Target, a DUF1801 domain-containing protein from Dethiobacter alkaliphilus: MSKFETIDEYTQALDGWKLEAARKLDQLVLEVAPEAQRVMKWKQPTYEDHGLLCYFVAFKNHINFGFFRGTEIEDPNGLLEGSGDKMRHVKIKSTDDINDALKQLIAFALELNRNNNS

Starting antibody Fv: VH: QVQLQQSGAELAKPGASVNLSCKASGYTETSQIIHWVKQRPGQGLEWIGYIFASADVASYNQQFKDKATLTADKSSSTAYMQLSRLTYEDSSVYYCARSNVRSPDVGLAMDVWGTGTTVTVSS VL: DVLMTQIPLSLPVSLGDQASISCRSSQNLIKSNGKIYLEWYLQKPGQSPKLLIYKVSNRFSGVPDRFSGSGSGTDFTLKISRVEAEDLGVYYCFQSSYYPFTFGSGTKLEIK

Predicted complex (target, then binder):
């Protein structure tokens, strides 16, 4: 049973590089979106700011860092993967994948959400 | 309406550095991305890079990565480009241009341009 | 780098003519979201460039309907249905799909 009530609880259950990465992802999101609501939805860390912003989910060998409006955000570095109608994700394979390119994607996603509420 | 005000003409010697500025006025919340574009006399346009001010992230054309440094001051809505180790090849008009971050349909199109800053490198 | 090739480099016309400018990319510009970020700019003599067309075929605000863009993948076209004196200058295609963003070499629209 992998039921966690908070992002912090989810993160603390991770090991090794994934624990470090999850903490770094959380910090990066809050650096861009300091007022984001940190919630557990669909059994995964979820961030809300003017709507659903991003999430992450840990797997055996990687973390998916996802964008709920991923098809609408600019991706000049070609980091976004997935085939669904709206959602895309970046595959995080080490803490080196948590960088300025990812930060820029989070900022694009936040500006997109703010456009809907302005 | 959004306007971009660029700093005045620069005259410099080879080997020097210059600092160019680009101040956004009007709907400044939408002017978080400032591009820089080079045009040599009688030549075409070259994209140098952009600064995403709210993210404090610069993205460069690799050809300019050792020539240009892009920064921004969010509080004054001003973007800066430093050109270093100037050569005669750097004599050009340099434009700034913005992308409207709140218009996702338009993407990173440069919908507002400054009037350009002329840099002349001469002995 | 995505290389953008424009043809022709110079396009002499008479006022009222139809003009057509071609732009070809060295790579397919379709993004994973299905969009193509291909733009057209006009630079009149002594002026800054101005945006005409974004995402291949969308006219920017205030651009006359005599301008139209088309194409997909690697081949793109700007058409002017009836050239007016105010249309003279250098036209650039530009891709902002992939870093580094790149301009075409330009097409000078001028009077015969």
């Amino acid at each position: 049973m992998s039921k966690f009530e908070t992002i912090d609880e989810y993160t603390q259950a991770l090991d090794g590089w994934k624990l470090e990465a999850a903490r770094k992802l959380d910090q990066l999101v809050l650096e861009v979106a300091p007022e984001a609501q940190r919630v557990m939805k669909w059994k995964q860390p979820t961030y809300e700011d003017h709507g659903l912003l991003c999430y992450f989910v840990a797997f055996k060998n990687h973390i998916n860092f996802g964008f709920f409006r991923g098809t609408e955000i600019e991706d000049p570095n070609g980091l976004l993967e997935g085939s669904g109608d709206k959602m895309r994700h970046v595959k995080i394979k080490s803490t080196d994948d948590i960088n300025d390119a990812l930060k820029q994607l989070i900022a694009f996603a936040l500006e997109l959400n703010r456009n809907n509420n302005s | 309406q959004v306007q971009l005000q660029q700093s005045g003409a620069e005259l410099a010697k080879p080997g020097a550095s210059v600092n160019l500025s680009c101040k956004a006025s009007g709907y400044t919340e939408t002017s978080q991305i400032i591009h820089w574009v080079k045009q040599r006399p009688g030549q075409g346009l070259e994209w140098i890079g952009y600064i995403f001010a709210s993210a404090d992230v610069a993205s460069y054309n690799q050809q300019f990565k050792d020539k240009a440094t892009l920064t921004a001051d969010k509080s004054s809505s001003t973007a800066y480009m430093q050109l270093s180790r100037l050569t005669y090849e750097d004599s050009s008009v340099y434009y700034c241009a913005r992308s409207n971050v709140r218009s996702p349909d338009v993407g990173l199109a440069m919908d507002v341009w400054g009037t350009g800053t002329t840099v002349t490198v001469s002995s | 780098d995505v290389l953008m090739t424009q043809i022709p480099l110079s396009l002499p016309v008479s006022l009222g003519d139809q003009a057509s400018i071609s732009c070809r990319s060295s790579q397919n510009l379709i993004k994973s979201n299905g969009k193509i970020y291909l733009e057209w700019y006009l630079q009149k003599p002594g002026q800054s460039p101005k945006l005409l067309i974004y995402k291949v075929s969308n006219r920017f605000s205030g651009v006359p309907d005599r301008f139209s863009g088309s194409g997909s993948g690697t081949d793109f076209t700007l058409k002017i249905s009836r050239v007016e004196a105010e249309d003279l200058g250098v036209y650039y295609c530009f891709q902002s799909s992939y870093y580094p963003f790149t301009f075409g070499s330009g097409t000078k629209l001028e009077i015969k």

The site centred on a helical stretch of the target bearing Gln104, Ala107, Phe108 and Glu111, met by the heavy chain, and a loop around Pro76, met mainly by the light chain. Numbering is sequential along each chain; antibody residues are marked heavy or light, and unmarked residues belong to the target. All structures and outcomes were computed, and none was confirmed by experiment. Each mutant was compared with its parent, the best design up to that point.

## Mutant 1: heavy Arg102Ile and light Tyr98Phe

Heavy Arg102, in CDR-H3, formed a salt bridge with Glu111 and a backbone hydrogen bond to Asn115, but lay against the like-charged Arg114. Light Tyr98, in CDR-L3, only grazed Pro76.

The double mutant scored above the starting design and became the parent. Heavy Ile102 lay against Phe108 and Glu111, while light Phe98 made no lasting contact. The pose shifted, and heavy Ser31 gained a hydrogen bond to Glu111 as heavy Tyr50 lost one to Gln104. This comparison alone could not credit either mutation.

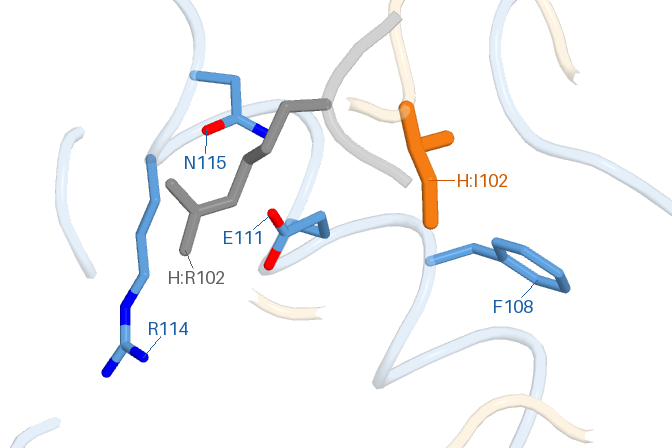
Heavy Arg102Ile with Phe108, Glu111, Arg114 and Asn115, showing the old side chain in gray, the new one in orange and target residues in blue. Only one of the repeated predictions is pictured each time, with dashes for its possible hydrogen bonds; the text goes by what most predictions agree on, which may be fewer bonds.

## Mutant 2: light Phe98Tyr

This reversion restored a hydroxyl to a ring that had no persistent contact with the target.

It scored far below the parent. The tyrosine made no lasting contact either, so contacts did not explain the loss. The preference for phenylalanine may have arisen within the antibody, perhaps through the shape of CDR-L3.

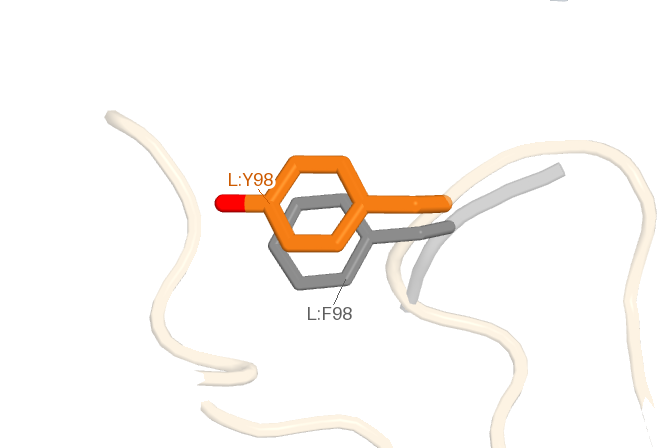
Light Phe98Tyr, with no target residue near enough to be drawn.

## Mutant 3: heavy Leu108Tyr

Heavy Leu108, in CDR-H3, rested against Glu74. Tyrosine offered a larger, aromatic side chain.

The mutation was predicted to be severely damaging. No reliable pose emerged, leaving it uncertain whether the ring simply failed to fit.

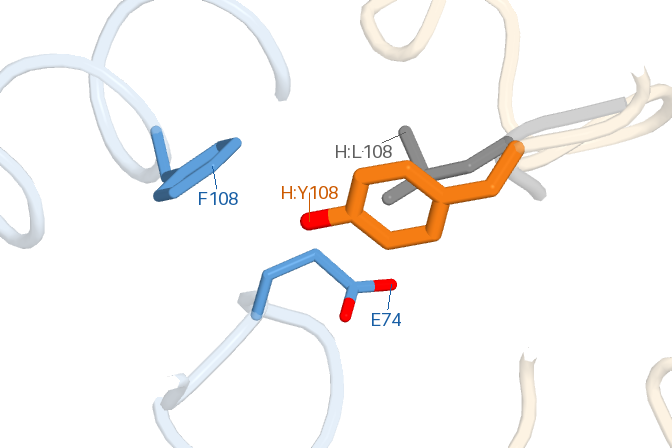
Heavy Leu108Tyr laid onto the parent's pose, with Glu74 and Phe108.

## Mutant 4: heavy Ile102Arg

Heavy Ile102 touched Phe108 and Glu111. Returning it to arginine left light Tyr98Phe as the only difference from the start.

The reversion was predicted to be tolerated, scoring about level with the parent, which was retained. Arginine recovered its bonds to Glu111 and Asn115, along with its proximity to Arg114. Taken with mutant 2, this pointed to light Tyr98Phe as the source of the first gain.

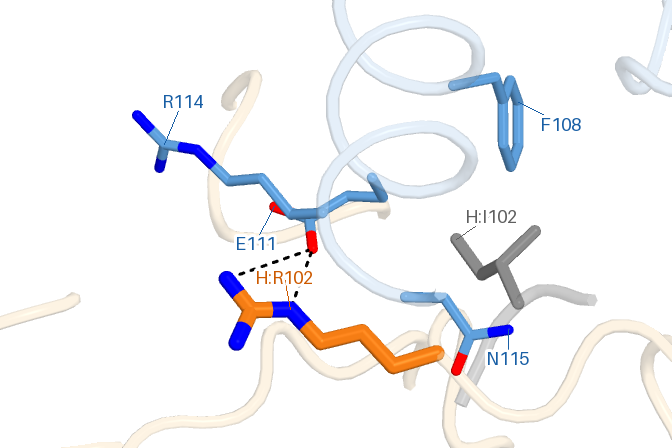
Heavy Ile102Arg with Phe108, Glu111, Arg114 and Asn115.

## Mutant 5: heavy Leu108Ala

The leucine lying against Glu74 was cut back to a methyl group.

This mutant fell far below the parent and could not be placed with confidence. Since both a larger and a smaller residue had fared badly, the position probably required a close fit.

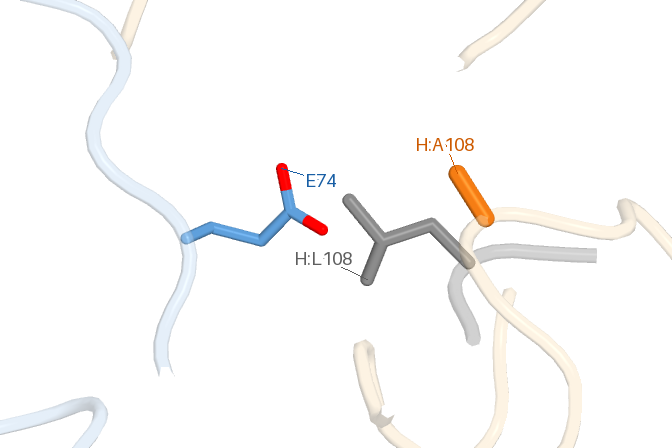
Heavy Leu108Ala with Glu74.

## Mutant 6: heavy Ser31Asp

Heavy Ser31, in CDR-H1, touched Glu111 and hydrogen-bonded to it.

Aspartate was predicted to be highly damaging, and its pose was uncertain. A carboxylate would normally be unable to donate that hydrogen bond, and might also have repelled the glutamate.

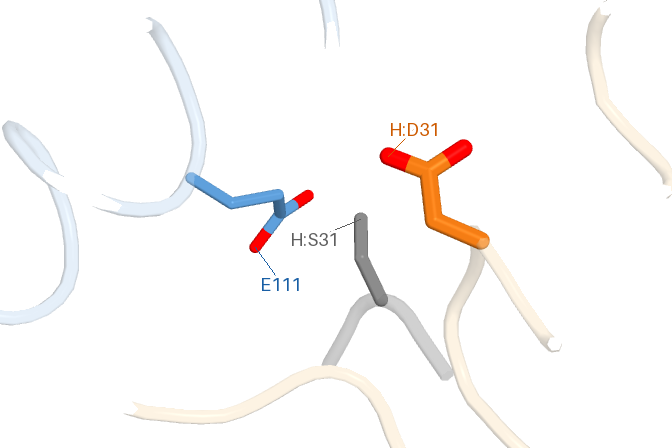
Heavy Ser31Asp with Glu111.

## Mutant 7: light Tyr99His

Light Tyr99, in CDR-L3, hydrogen-bonded to Glu74 and lay against Asp75 and Pro76.

With histidine, the design scored well below the parent, by a large margin. No dependable pose was found. The shorter, more polar ring may have lost the tyrosine's contacts without supplying alternatives.

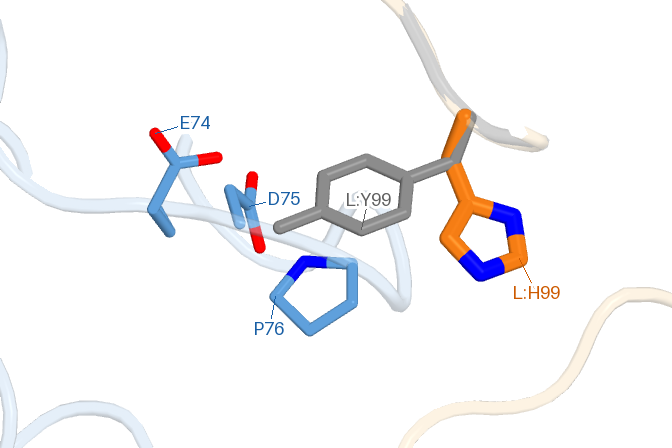
Light Tyr99His laid onto the parent's pose, with Glu74, Asp75 and Pro76.

## Mutant 8: heavy Leu108Arg

Here the leucine beside Glu74 gave way to a positively charged residue.

The predicted damage was again severe, and no trustworthy pose resulted. A nearby acid was evidently not enough to favor arginine. All three substitutions were consistent with a need for a medium-sized aliphatic side chain.

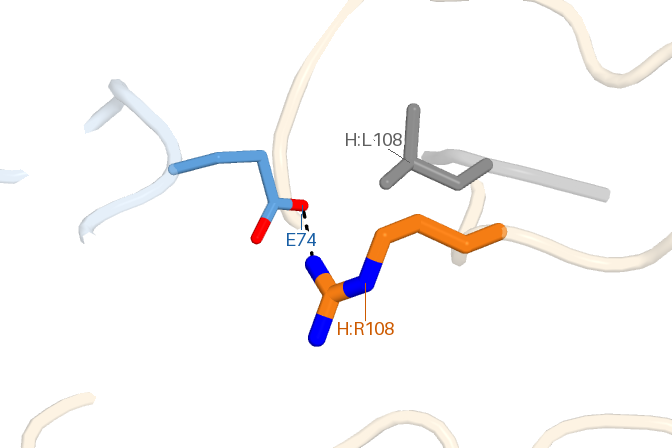
Heavy Leu108Arg with Glu74.

## Mutant 9: heavy Ser31Gly

Glycine removed the side chain that hydrogen-bonded to Glu111, without introducing a charge.

The mutant scored far below the parent and lacked a reliable pose. Repulsion could not account for this result, so the serine hydroxyl, missing in both substitutions, probably mattered in this parent. Glycine may also have loosened the loop.

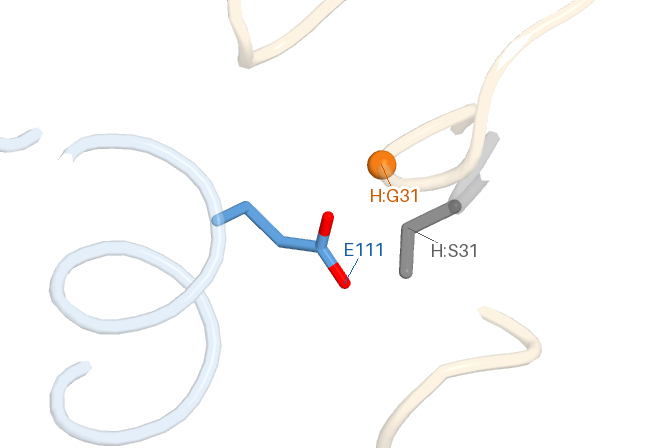
Heavy Ser31Gly with Glu111.

## Mutant 10: heavy Ile33Val

Heavy Ile33, in CDR-H1, leaned on Phe108. Valine kept its branched shape with one carbon fewer.

This small change was predicted to be very damaging, and the complex could not be modelled confidently. The parent's pose may have depended on the longer reach toward Phe108.

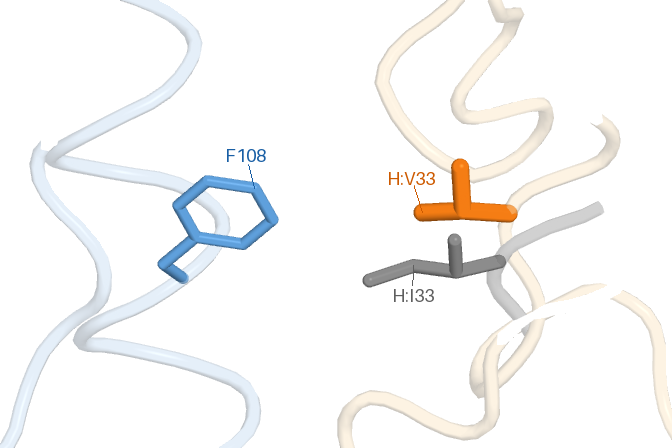
Heavy Ile33Val with Phe108.

## Mutant 11: light Tyr99Ala

Alanine removed the whole ring that had engaged Glu74, Asp75 and Pro76.

The mutation was predicted to be advantageous and was carried forward. Light Ala99 sat against Pro76, and their backbones formed a hydrogen bond. The pose shifted: heavy Tyr50 regained its hydrogen bond to Gln104, heavy Val101 reached Phe108, and heavy Ser59 lost its contacts with Pro76 and Gln104. A small side chain probably allowed a backbone approach that both tyrosine and histidine obstructed.

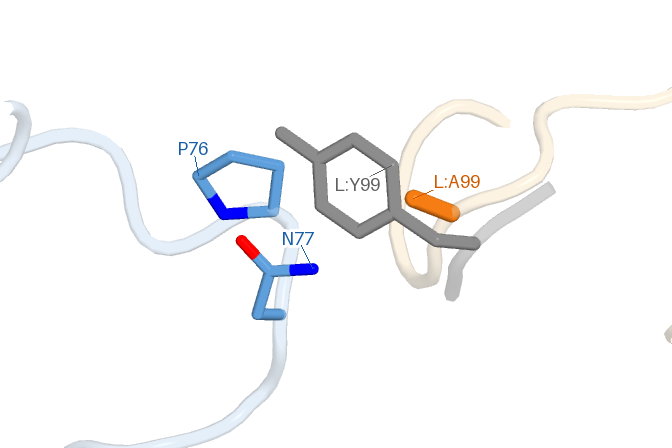
Light Tyr99Ala with Pro76 and Asn77, the parent laid onto the new pose.

## Mutant 12: heavy Phe52Met

Heavy Phe52, in CDR-H2, covered Ala107 and Phe108.

Methionine scored below the parent, although it touched the same two residues. A rigid aromatic ring probably complemented this nonpolar patch better than a flexible chain.

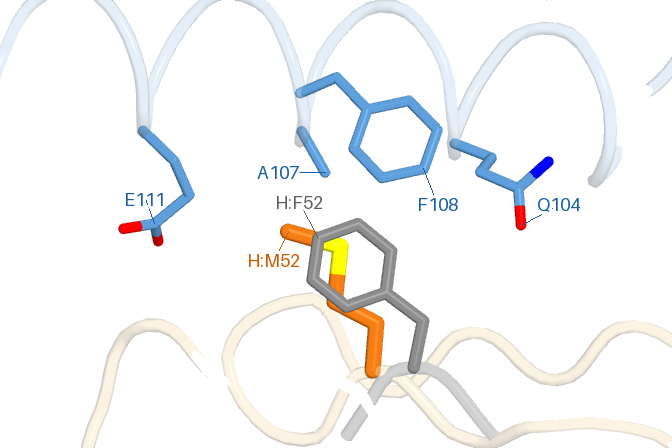
Heavy Phe52Met with Gln104, Ala107, Phe108 and Glu111.

## Mutant 13: heavy Ile102Arg

Arginine was tried again, now alongside light Ala99. In this parent, heavy Ile102 lay against Asn115.

The mutant scored above the parent and replaced it. Arginine formed the Glu111 salt bridge and the backbone hydrogen bond to Asn115, despite the nearby Arg114. Heavy Leu108 regained Phe108, while heavy Val101 lost it and heavy Ser31 left Glu111. The same mutation had been neutral in mutant 4, perhaps because isoleucine had then enjoyed packing against Phe108.

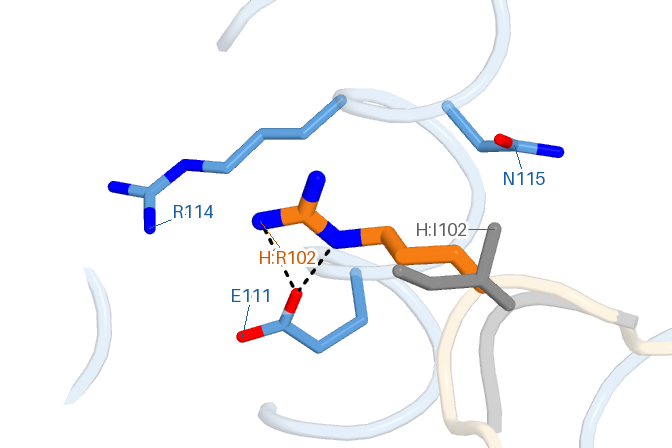
Heavy Ile102Arg with Glu111, Arg114 and Asn115.

## Mutant 14: heavy Ile33Val

Heavy Ile33 still touched Phe108, but the parent now carried light Ala99 and heavy Arg102.

This time valine was predicted to be advantageous, and it was kept. It barely reached Phe108, but heavy Val101 regained contact with that ring. Phe108 may now have been sufficiently supported by CDR-H3 for a shorter residue to ease the fit. The contrast with mutant 10 showed how strongly an outcome could depend on the parent.

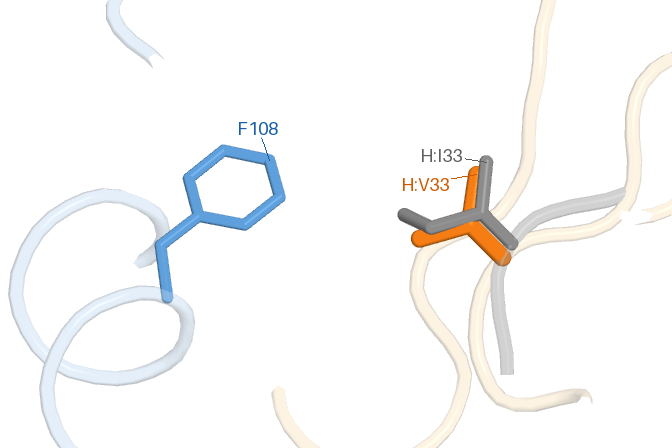
Heavy Ile33Val with Phe108.

## Mutant 15: heavy Arg102Gln

Heavy Arg102 paired with Glu111 and touched Asn115, close to Arg114. Glutamine offered a polar group without the charge.

The mutant scored below the parent. Glutamine kept the backbone bond to Asn115 but exchanged the salt bridge for a neutral hydrogen bond. In this setting, attraction to Glu111 apparently outweighed repulsion from Arg114.

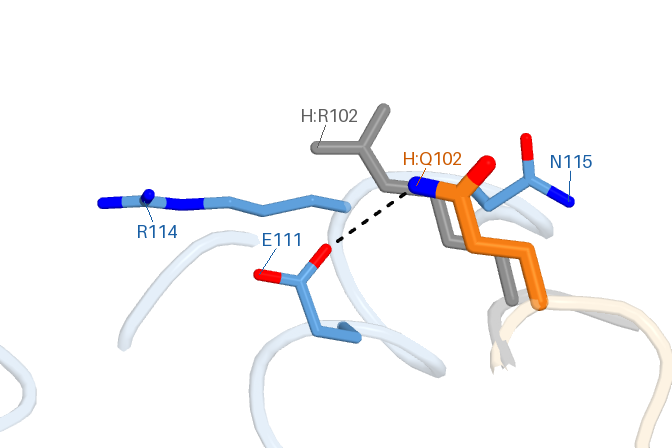
Heavy Arg102Gln with Glu111, Arg114 and Asn115.

## What the target favors

Mutant 14 was the best design overall. It carried heavy Ile33Val, light Tyr98Phe and light Tyr99Ala, scored far above the start and had a confidently predicted interface.

Final sequence: VH: QVQLQQSGAELAKPGASVNLSCKASGYTETSQVIHWVKQRPGQGLEWIGYIFASADVASYNQQFKDKATLTADKSSSTAYMQLSRLTYEDSSVYYCARSNVRSPDVGLAMDVWGTGTTVTVSS VL: DVLMTQIPLSLPVSLGDQASISCRSSQNLIKSNGKIYLEWYLQKPGQSPKLLIYKVSNRFSGVPDRFSGSGSGTDFTLKISRVEAEDLGVYYCFQSSFAPFTFGSGTKLEIK

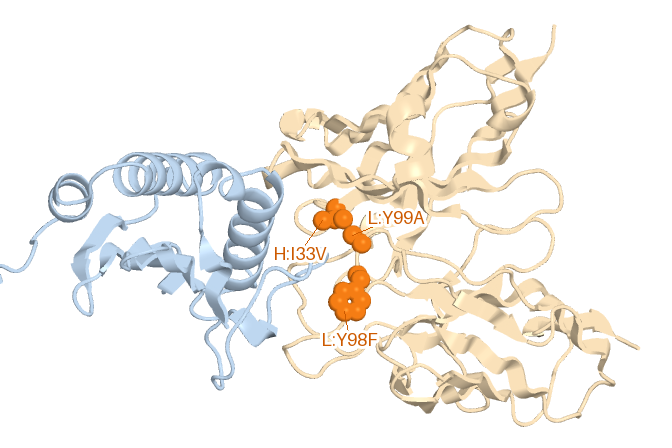
The final complex, with the target in pale blue, the antibody in pale orange and side chains that differ from the start as orange spheres.

The predictions favored nonpolar packing around Phe108, with an aromatic ring at heavy 52 and leucine at heavy 108, joined by heavy Val101. At Glu111 they favored arginine at heavy 102 in the final background. At Pro76 they favored a small residue at light 99, permitting a backbone hydrogen bond, with phenylalanine at light 98. Heavy Tyr50 also hydrogen-bonded to Gln104, and light Lys31 and light Asn33 to the target's backbone, although these positions were never varied.

The changes to avoid, by the same predictions, were large, tiny or charged residues at heavy 108, aspartate or glycine at heavy 31, methionine at heavy 52, glutamine at heavy 102 and histidine at light 99. Valine at heavy 33 was favored only once light Ala99 and heavy Arg102 were in place.